# Nanobody mutations against a YqgE/AlgH family protein

The target was a YqgE/AlgH family protein from Fibrobacterota.

Target sequence: MQGSAMELPFPLEQFDEAARKELAKLKNGCVLLSKQELEDPNFKSTVVLICVHNNEGAFGLVLNRPSHMPLSEVFDVEGPKKHTRRKIYIGGPVQQNTLHVLQLSDDASEHAVPIAEGVYLGGEWESLEEVLAAPEEDLRLFLGYSGWGSGQLETEILRGAWEVHNPDVRQVVSGSDEFLVGPIDKIRSRLEASDGRHENDDDQRCV

Starting nanobody, numbered sequentially rather than by an antibody scheme: EVQLVESGGGLVQAGGSLRLSCVASGITIENAILAWYRQPPGNERDWVATIFGGGTRYADSVKGRFTVSRDNAKNTLYLQMNSLEPEDTATYYCWDLFYQIWGQGTLVTVSS

This is the structural model for those sequences.
């Protein structure tokens, strides 16, 4: 009676068609929007870029939590105020003293992980000063990251904790905070507008 | 619910010591970036100290006198304040970087 639902990591029979369709949107470069069903306090009212998703789990960066703390209050930073006041985002609760870099670039950087068109995770940097010298429109900086174990994100989506969007990621994370400012409902509207522009291009290739 | 609750403030003579506590709930303090701020009477809130997994940082005005630390088993942040001066009189606040929330504050008064 209870066996298959209790023993399977993904008891799909318990989930309606809408939940399964939402899960089908999950891929590298997708953007998660937290819903009220999400009980984890670390992620309430968050917008999360999924940088890596595979059979071992997922790695993401919260996009809509800018730090209000100047960088010099966390790191030993020298130089002009543009370096000590560099905008930093809080990517998640895991390893909060680790800095992650998203590159906004037309060219692939060697050793950077492609996330979406024009968006890469990581790169090669000799020092924090080199990172801080790059223009803010070219690099986004995050403290910490968001992690999921194997099957965990899929289960959370099936249980209604996240909306999954596939917007123009570079537009979402580019140099202005306009896309990610305000309440979740306003952010959702902007994500939906970006989804709708290109979501059916491949499916609608009739001429 | 994420909450921070400060305690340990009080009246102390100049040159004395106090230890402030900030008990966290709803988060695990071990991996958090946490800070102490203070607001002197009639003034703006000033940064005092930050603690994170790889170290600590201090405002110049408190270096060598104040020490921030944490007790992961008690989920509590501490501020040890030594060689207190009247200029240290303020309401002291605990702050969490990730949630960007404040505690309610604890008043420290340093008398001459």
């Amino acid at each position: 009676m209870q066996g298959s639902a209790m023993e399977l990591p993904f008891p799909l029979e318990q989930f309606d068609e809408a939940a399964r369709k939402e899960l089908a949107k999950l891929k590298n470069g997708c953007v998660l929007l937290s819903k009220q069903e999400l009980e984890d306090p670390n992620f309430k009212s968050t917008v999360v870029l999924i940088c890596v998703h595979n059979n071992e789990g997922a790695f993401g960066l919260v996009l809509n939590r800018p730090s209000h703390m100047p960088l010099s209050e966390v790191f030993d930073v020298e130089g002009p105020k543009k370096h000590t006041r560099r905008k930093i985002y809080i990517g998640g609760p895991v390893q909060q003293n680790t800095l992650h870099v998203l590159q906004l670039s037309d060219d692939a950087s060697e050793h950077a992980v492609p996330i979406a068109e024009g968006v890469y995770l990581g790169g090669e940097w000799e020092s924090l000063e080199e990172v801080l010298a790059a223009p803010e429109e070219d690099l986004r900086l995050f403290l910490g990251y968001s992690g999921w174990g194997s099957g965990q994100l899929e289960t959370e989506i099936l249980r209604g904790a996240w909306e999954v969007h596939n917007p123009d990621v570079r537009q979402v994370v580019s140099g202005s905070d306009e896309f990610l400012v305000g309440p979740i409902d306003k952010i959702r509207s902007r994500l939906e507008a970006s989804d709708g522009r290109h979501e059916n291009d491949d499916d609608q290739r009739c001429v | 619910e994420v909450q921070l609750v400060e305690s340990g403030g009080g009246l102390v003579q100049a040159g004395g010591s106090l230890r402030l506590s900030c008990v966290a709930s709803g988060i695990t303090i071990e991996n958090a970036i946490l800070a102490w701020y203070r607001q002197p009477p009639g003034n703006e809130r000033d940064w005092v100290a930050t603690i994170f997994g790889g170290g600590t940082r201090y405002a110049d005005s408190v270096k060598g006198r104040f020490t921030v630390s944490r007790d992961n088993a008690k989920n509590t942040l501490y501020l040890q304040m030594n060689s207190l001066e009247p200029e240290d009189t303020a309401t002291y606040y605990c702050w969490d970087l990730f949630y960007q929330i404040w505690g309610q504050g604890t008043l420290v008064t340093v008398s001459s």

All structures and binding changes described here were predicted by computation, not observed in experiments.

## 1. F98A

In the F98A variant, predicted recognition of the target was far poorer than in its parent, the starting nanobody. The CDR3 phenylalanine had rested against target N42, I90, G92 and P93, and with alanine the complex could not be placed reliably. A methyl group was probably too small to cover that largely nonpolar patch.

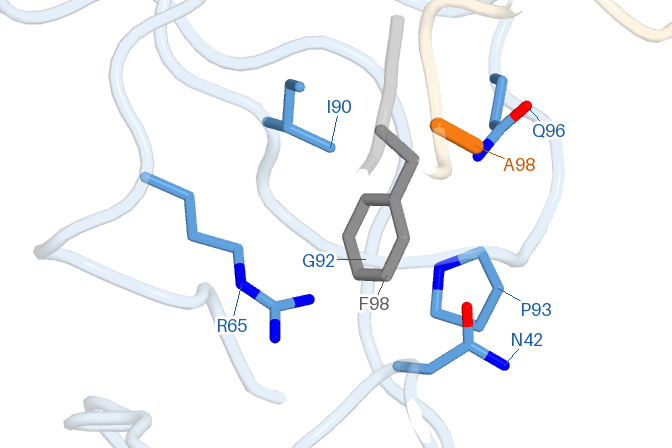
F98A near target N42, I90, G92 and P93, with the old side chain gray, the new one orange and target residues blue. Only one of the repeated predictions is pictured each time, with dashes for its possible hydrogen bonds; some don't hold up in repeat predictions, and the text doesn't count them.

## 2. T50S and Y99R

T50S with Y99R appeared to have little effect on predicted binding. Serine kept the CDR2 threonine's hydrogen bond to the backbone of target E73, and arginine in CDR3 bonded to target N42 as tyrosine had. Preserving both bonds may explain the tolerance. Contacts elsewhere came and went, and the parent was retained.

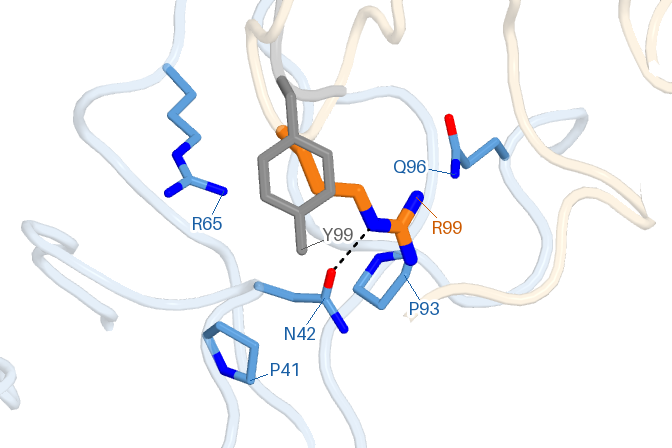
Y99R near target P41, N42 and R65.

## 3. F52Y and Y99F

The computed effect of F52Y with Y99F was to reduce target engagement. Binder F52, in CDR2, had only grazed target V74 and N97, while Y99 had hydrogen-bonded to target N42. The pair added a hydroxyl at one site and removed one at the other. With no dependable model of the complex, neither could be singled out.

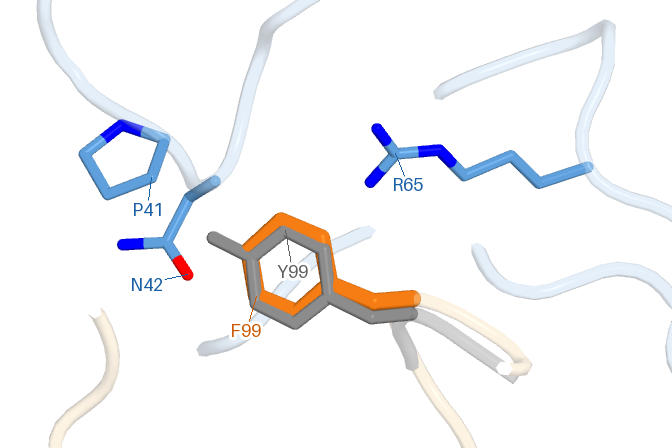
Y99F near target P41, N42 and R65.

## 4. N31D and F98Y

The binder was changed by N31D and F98Y, and a predicted enhancement followed. Position 31, in CDR1, skimmed target Q96 both before and after. Tyrosine 98 kept the ring's contacts and added hydrogen bonds to target R65 and the N42 backbone. These bonds offered a plausible explanation, although the mutations were not tested apart. This design became the parent.

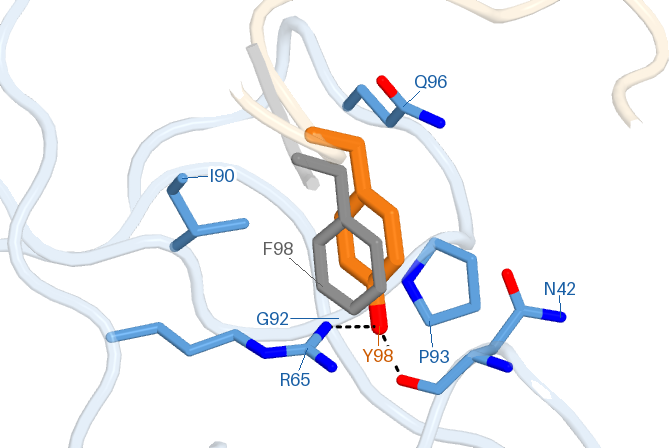
F98Y among target N42, R65, I90, G92 and P93.

## 5. L97Y and Y98R

The L97Y and Y98R variant behaved in the model as a severely compromised binder, with no trustworthy placement. In the parent's CDR3, L97 had touched target M69 and I90, beside the Y98 ring. Tyrosine may have crowded the leucine's site, or arginine may have brought an unwelcome positive charge near target R65.

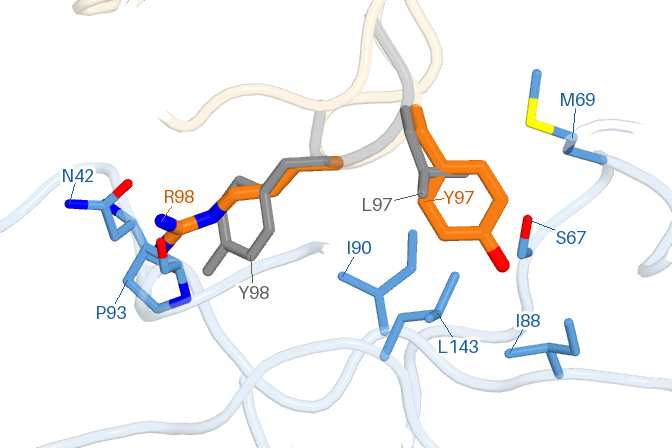
L97Y and Y98R laid onto the parent's pose, near target N42, M69, I90 and P93.

## 6. A32Y and Y98L

Compared with the parent, A32Y with Y98L produced much looser predicted binding. A32, in CDR1, had made only glancing contact with target Q96. Leucine at 98 could supply neither the flat ring nor its hydroxyl, which was consistent with a need for an aromatic residue. The added bulk at 32 could also have contributed, as the binding geometry was left uncertain.

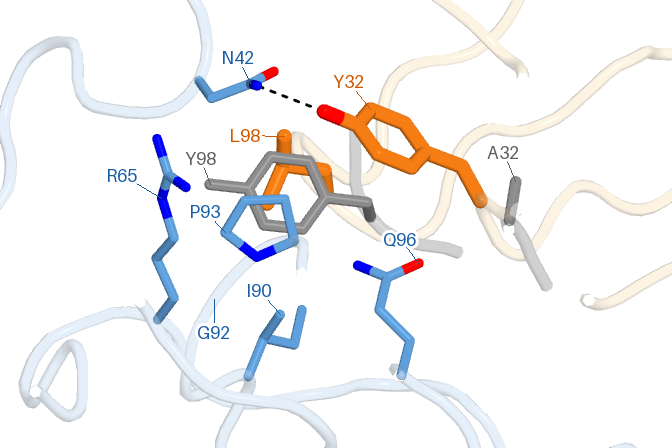
A32Y and Y98L, shown with target N42, R65, P93 and Q96.

## 7. Q100Y

In the Q100Y variant, predicted recognition was far poorer. The CDR3 glutamine had hydrogen-bonded to the backbone of target P66 and H68 while lying against S67 and I90. No reliable complex emerged with tyrosine, whose rigid ring probably could not substitute for a flexible amide along this loop.

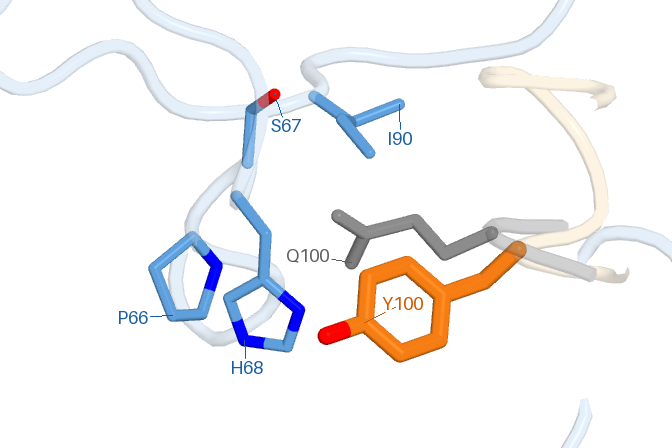
Q100Y laid onto the parent's pose, beside target P66, S67, H68 and I90.

## 8. Q100N

Q100N appeared to impair predicted binding severely, again leaving the binder's placement unresolved. Asparagine retained the amide but was one methylene shorter. This suggested that reach mattered as well as chemistry in bonding to the target's P66–H68 backbone.

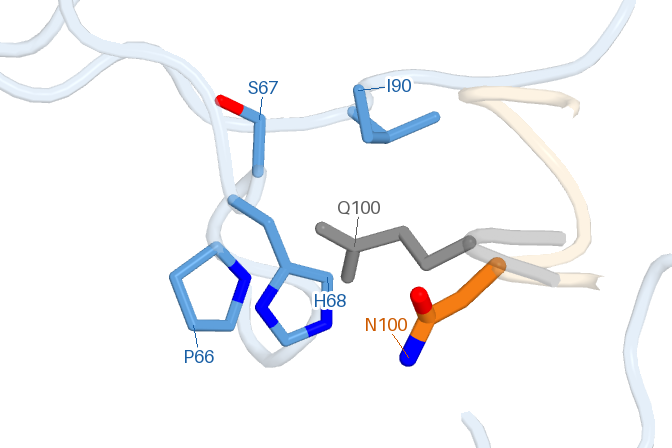
Q100N beside target P66, S67, H68 and I90.

## 9. F52I

The computed effect of F52I was improved target engagement. In the parent, phenylalanine had leaned on target N97, whereas isoleucine contacted both N97 and F75. Binder L97 also gained contact with target S67 and L143, although Q100 lost its bond to the H68 backbone. A compact, branched hydrophobe seemed to fit better than a ring, and the mutation was carried forward.

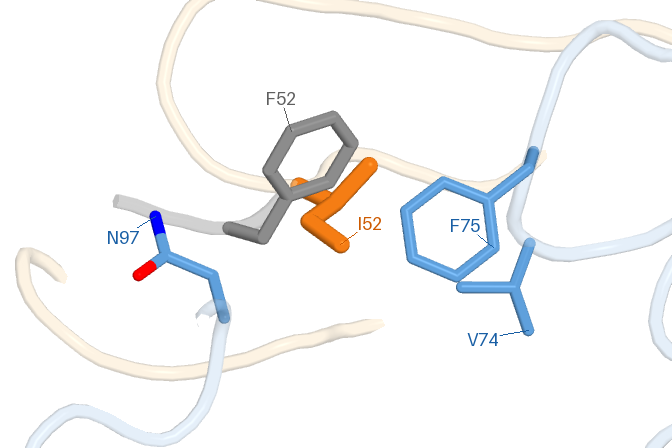
F52I near target V74, F75 and N97.

## 10. I33T and I52S

The binder next received I33T and I52S, and a predicted impairment followed. In CDR1, I33 had contacted target N97 and L143, while threonine instead made a backbone hydrogen bond to Q96. Serine 52 lost target F75 and scarcely reached N97, and binder Y98 lost its bond to target N42. The new polar contacts apparently did not repay the loss of hydrophobic surface.

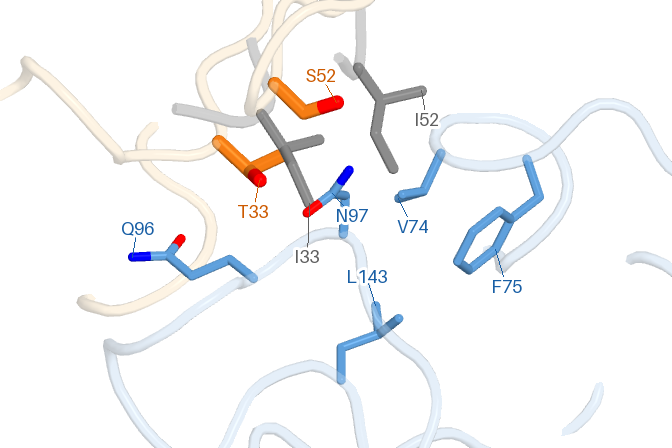
I33T and I52S near target F75, Q96, N97 and L143.

## 11. I33V and L97V

The I33V and L97V variant behaved in the model as an improved binder and became the parent. Valine 33 kept target N97 but released L143, and valine 97 kept M69 but released S67, I90 and L143. Binder Y37 also lost a bond to target E73.

In exchange, binder I52 reached target V74, R57 reached E73, and Q100 bonded to the S67 backbone. Trimming the two side chains while keeping them nonpolar may have let their neighbors settle closer.

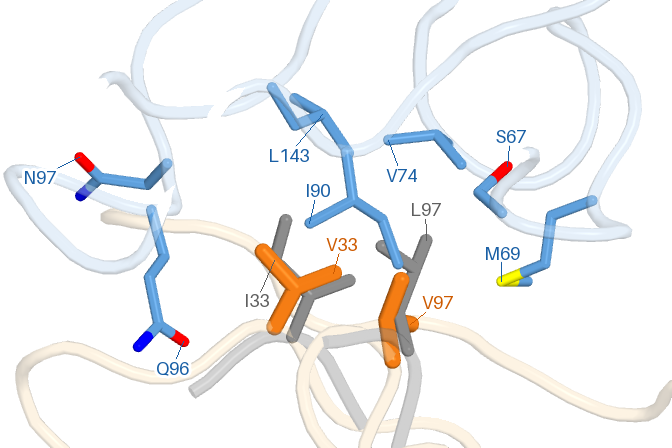
I33V and L97V near target M69, I90, N97 and L143.

## 12. I52W and Y98F

Relative to the parent, I52W with Y98F produced much looser predicted binding. Tryptophan kept target V74, F75 and N97 and added a hydrogen bond to the V74 backbone. Phenylalanine kept the ring's contacts but lost the bond to target N42. Binder Q100 also lost its hold on target S67 and I90, and V33 left N97, although V97 regained S67 and I90. The missing hydroxyl, displacement by the bulky indole, or both could have been responsible.

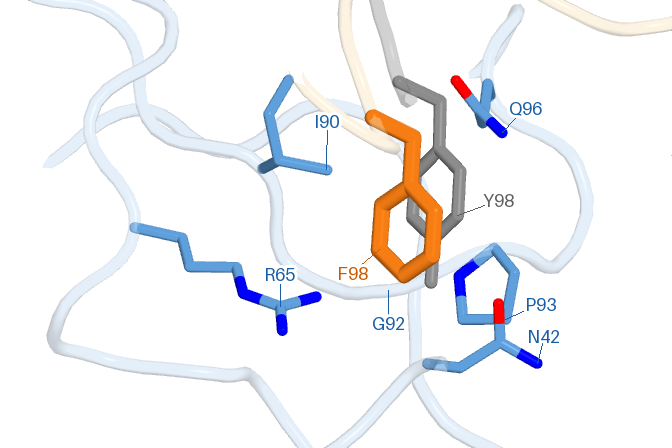
Y98F among target N42, I90, G92, P93 and Q96.

## 13. R57S

In the R57S variant, predicted recognition was better. The CDR2 arginine had stretched along target E73–D76, making a salt bridge with D76 and hydrogen bonds to the S72 and F75 backbone. Serine merely touched D76. However, framework residue W47 gained a bond to the target's E73 backbone, and binder T50 gained contact with V74. Removing the long side chain may have allowed a closer approach, and this design became the parent.

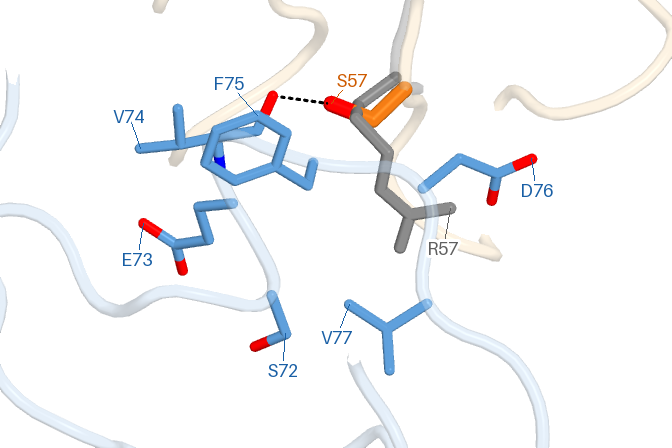
R57S alongside target S72, E73, V74, F75 and D76.

## 14. I52T

I52T appeared to impair predicted binding, despite a new bond from binder S57 to the target's E73 backbone. Isoleucine had nestled against target V74, F75 and N97, but threonine only brushed V74 and N97. Both residues are branched, so the site probably needed isoleucine's larger nonpolar surface.

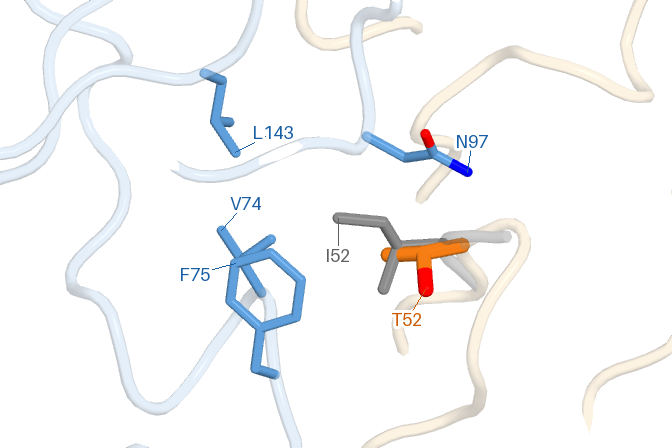
I52T near target V74, F75 and N97.

## 15. S57K

The computed effect of S57K was sharply reduced target engagement. Lysine restored the salt bridge with target D76 and lay along E73, V74 and F75, but the W47 and T50 contacts gained with serine disappeared. As with arginine, a long basic side chain seemed to cost more in overall fit than its charge pairing returned.

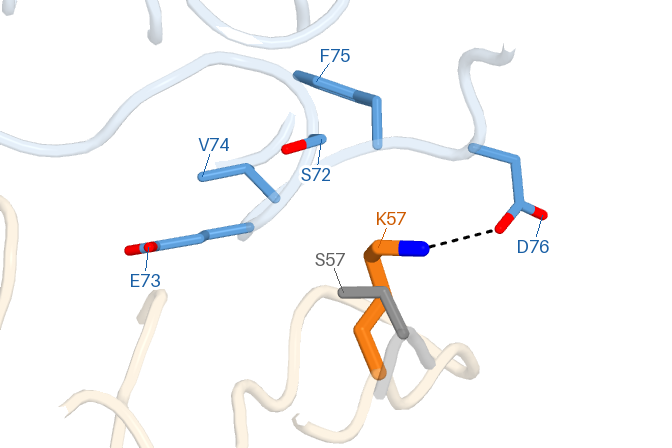
S57K alongside target E73, V74, F75 and D76.

## 16. D31P

The binder was changed by D31P, and a predicted impairment followed. Aspartate had skimmed target Q96, proline skimmed Q96 and N97, and binder D60 gained a bond to target H83. These contacts did not explain the decline, though proline may have constrained CDR1 unfavorably.

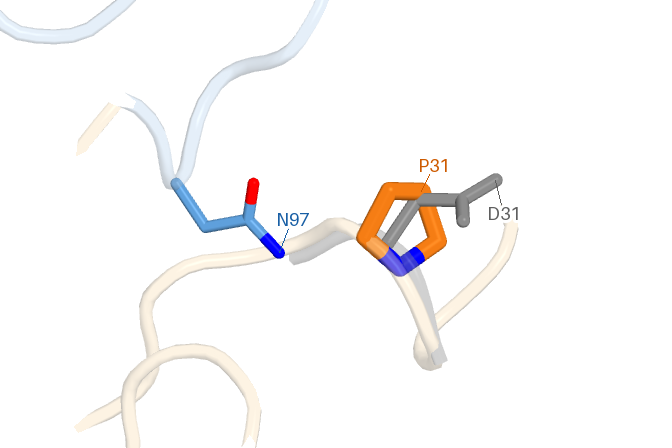
D31P near target N97.

## 17. Y99F and Q100T

The Y99F and Q100T variant behaved in the model as a badly compromised binder. Phenylalanine 99 sat closer to target N42 than the parent's tyrosine had. Threonine 100, however, lost the target's S67 backbone bond and I90 contact, and only grazed H68. Contacts also shifted elsewhere, with binder W47 and T50 losing those gained alongside S57. The result matched earlier replacements of Q100, although Y99F may have shared in the loss.

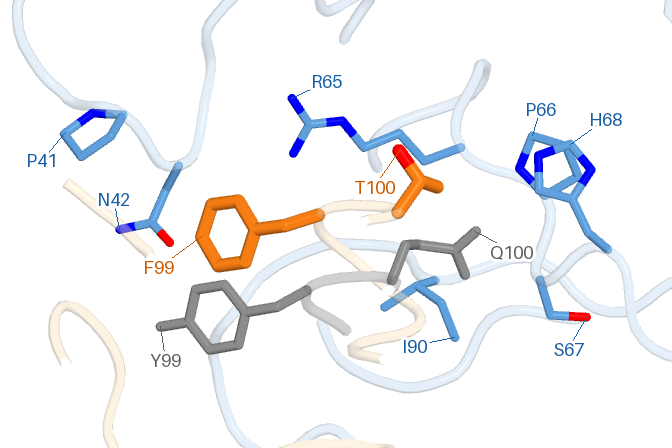
Y99F and Q100T near target N42, S67, H68 and I90.

## What the predictions favored

The best design was design 13, which carried N31D, I33V, F52I, R57S, L97V and F98Y. It had a confidently modelled interface and far better predicted binding than the starting nanobody.

Final sequence: EVQLVESGGGLVQAGGSLRLSCVASGITIEDAVLAWYRQPPGNERDWVATIIGGGTSYADSVKGRFTVSRDNAKNTLYLQMNSLEPEDTATYYCWDVYYQIWGQGTLVTVSS

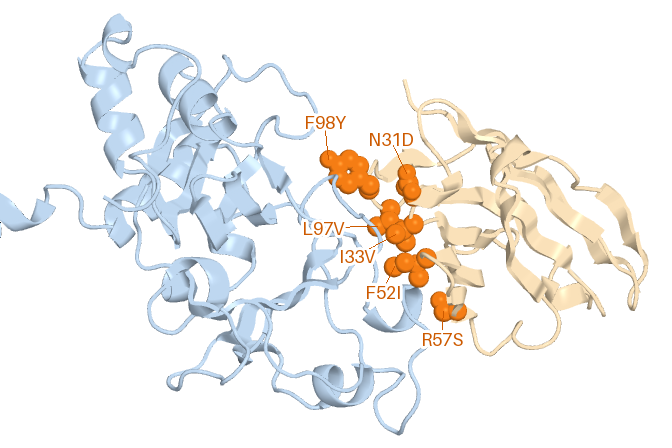
The whole final complex, with the target pale blue, the binder pale orange and side chains that differ from the start as orange spheres.

In CDR3, the predictions favored an aromatic residue at 98 over target I90, G92 and P93, most plausibly tyrosine with its bond to N42. At 100 they favored glutamine, long enough to reach the target backbone around S67. Binder W95, never varied, rested on target M69, and position 99 tolerated arginine alongside T50S.

Along target E73–D76, the predictions favored a medium-sized aliphatic residue at 52 and a small one, serine, at 57, with W47 and T50 bonding to the E73 backbone. Valines at 33 and 97 were favored as a pair, while aspartate at 31 was never shown to help by itself.

The changes to avoid were removing the ring at 98, replacing Q100, putting proline at 31, and using small polar residues or, less certainly, large rings at 52. Long basic residues at 57 were also disfavored, even though they formed a salt bridge with target D76.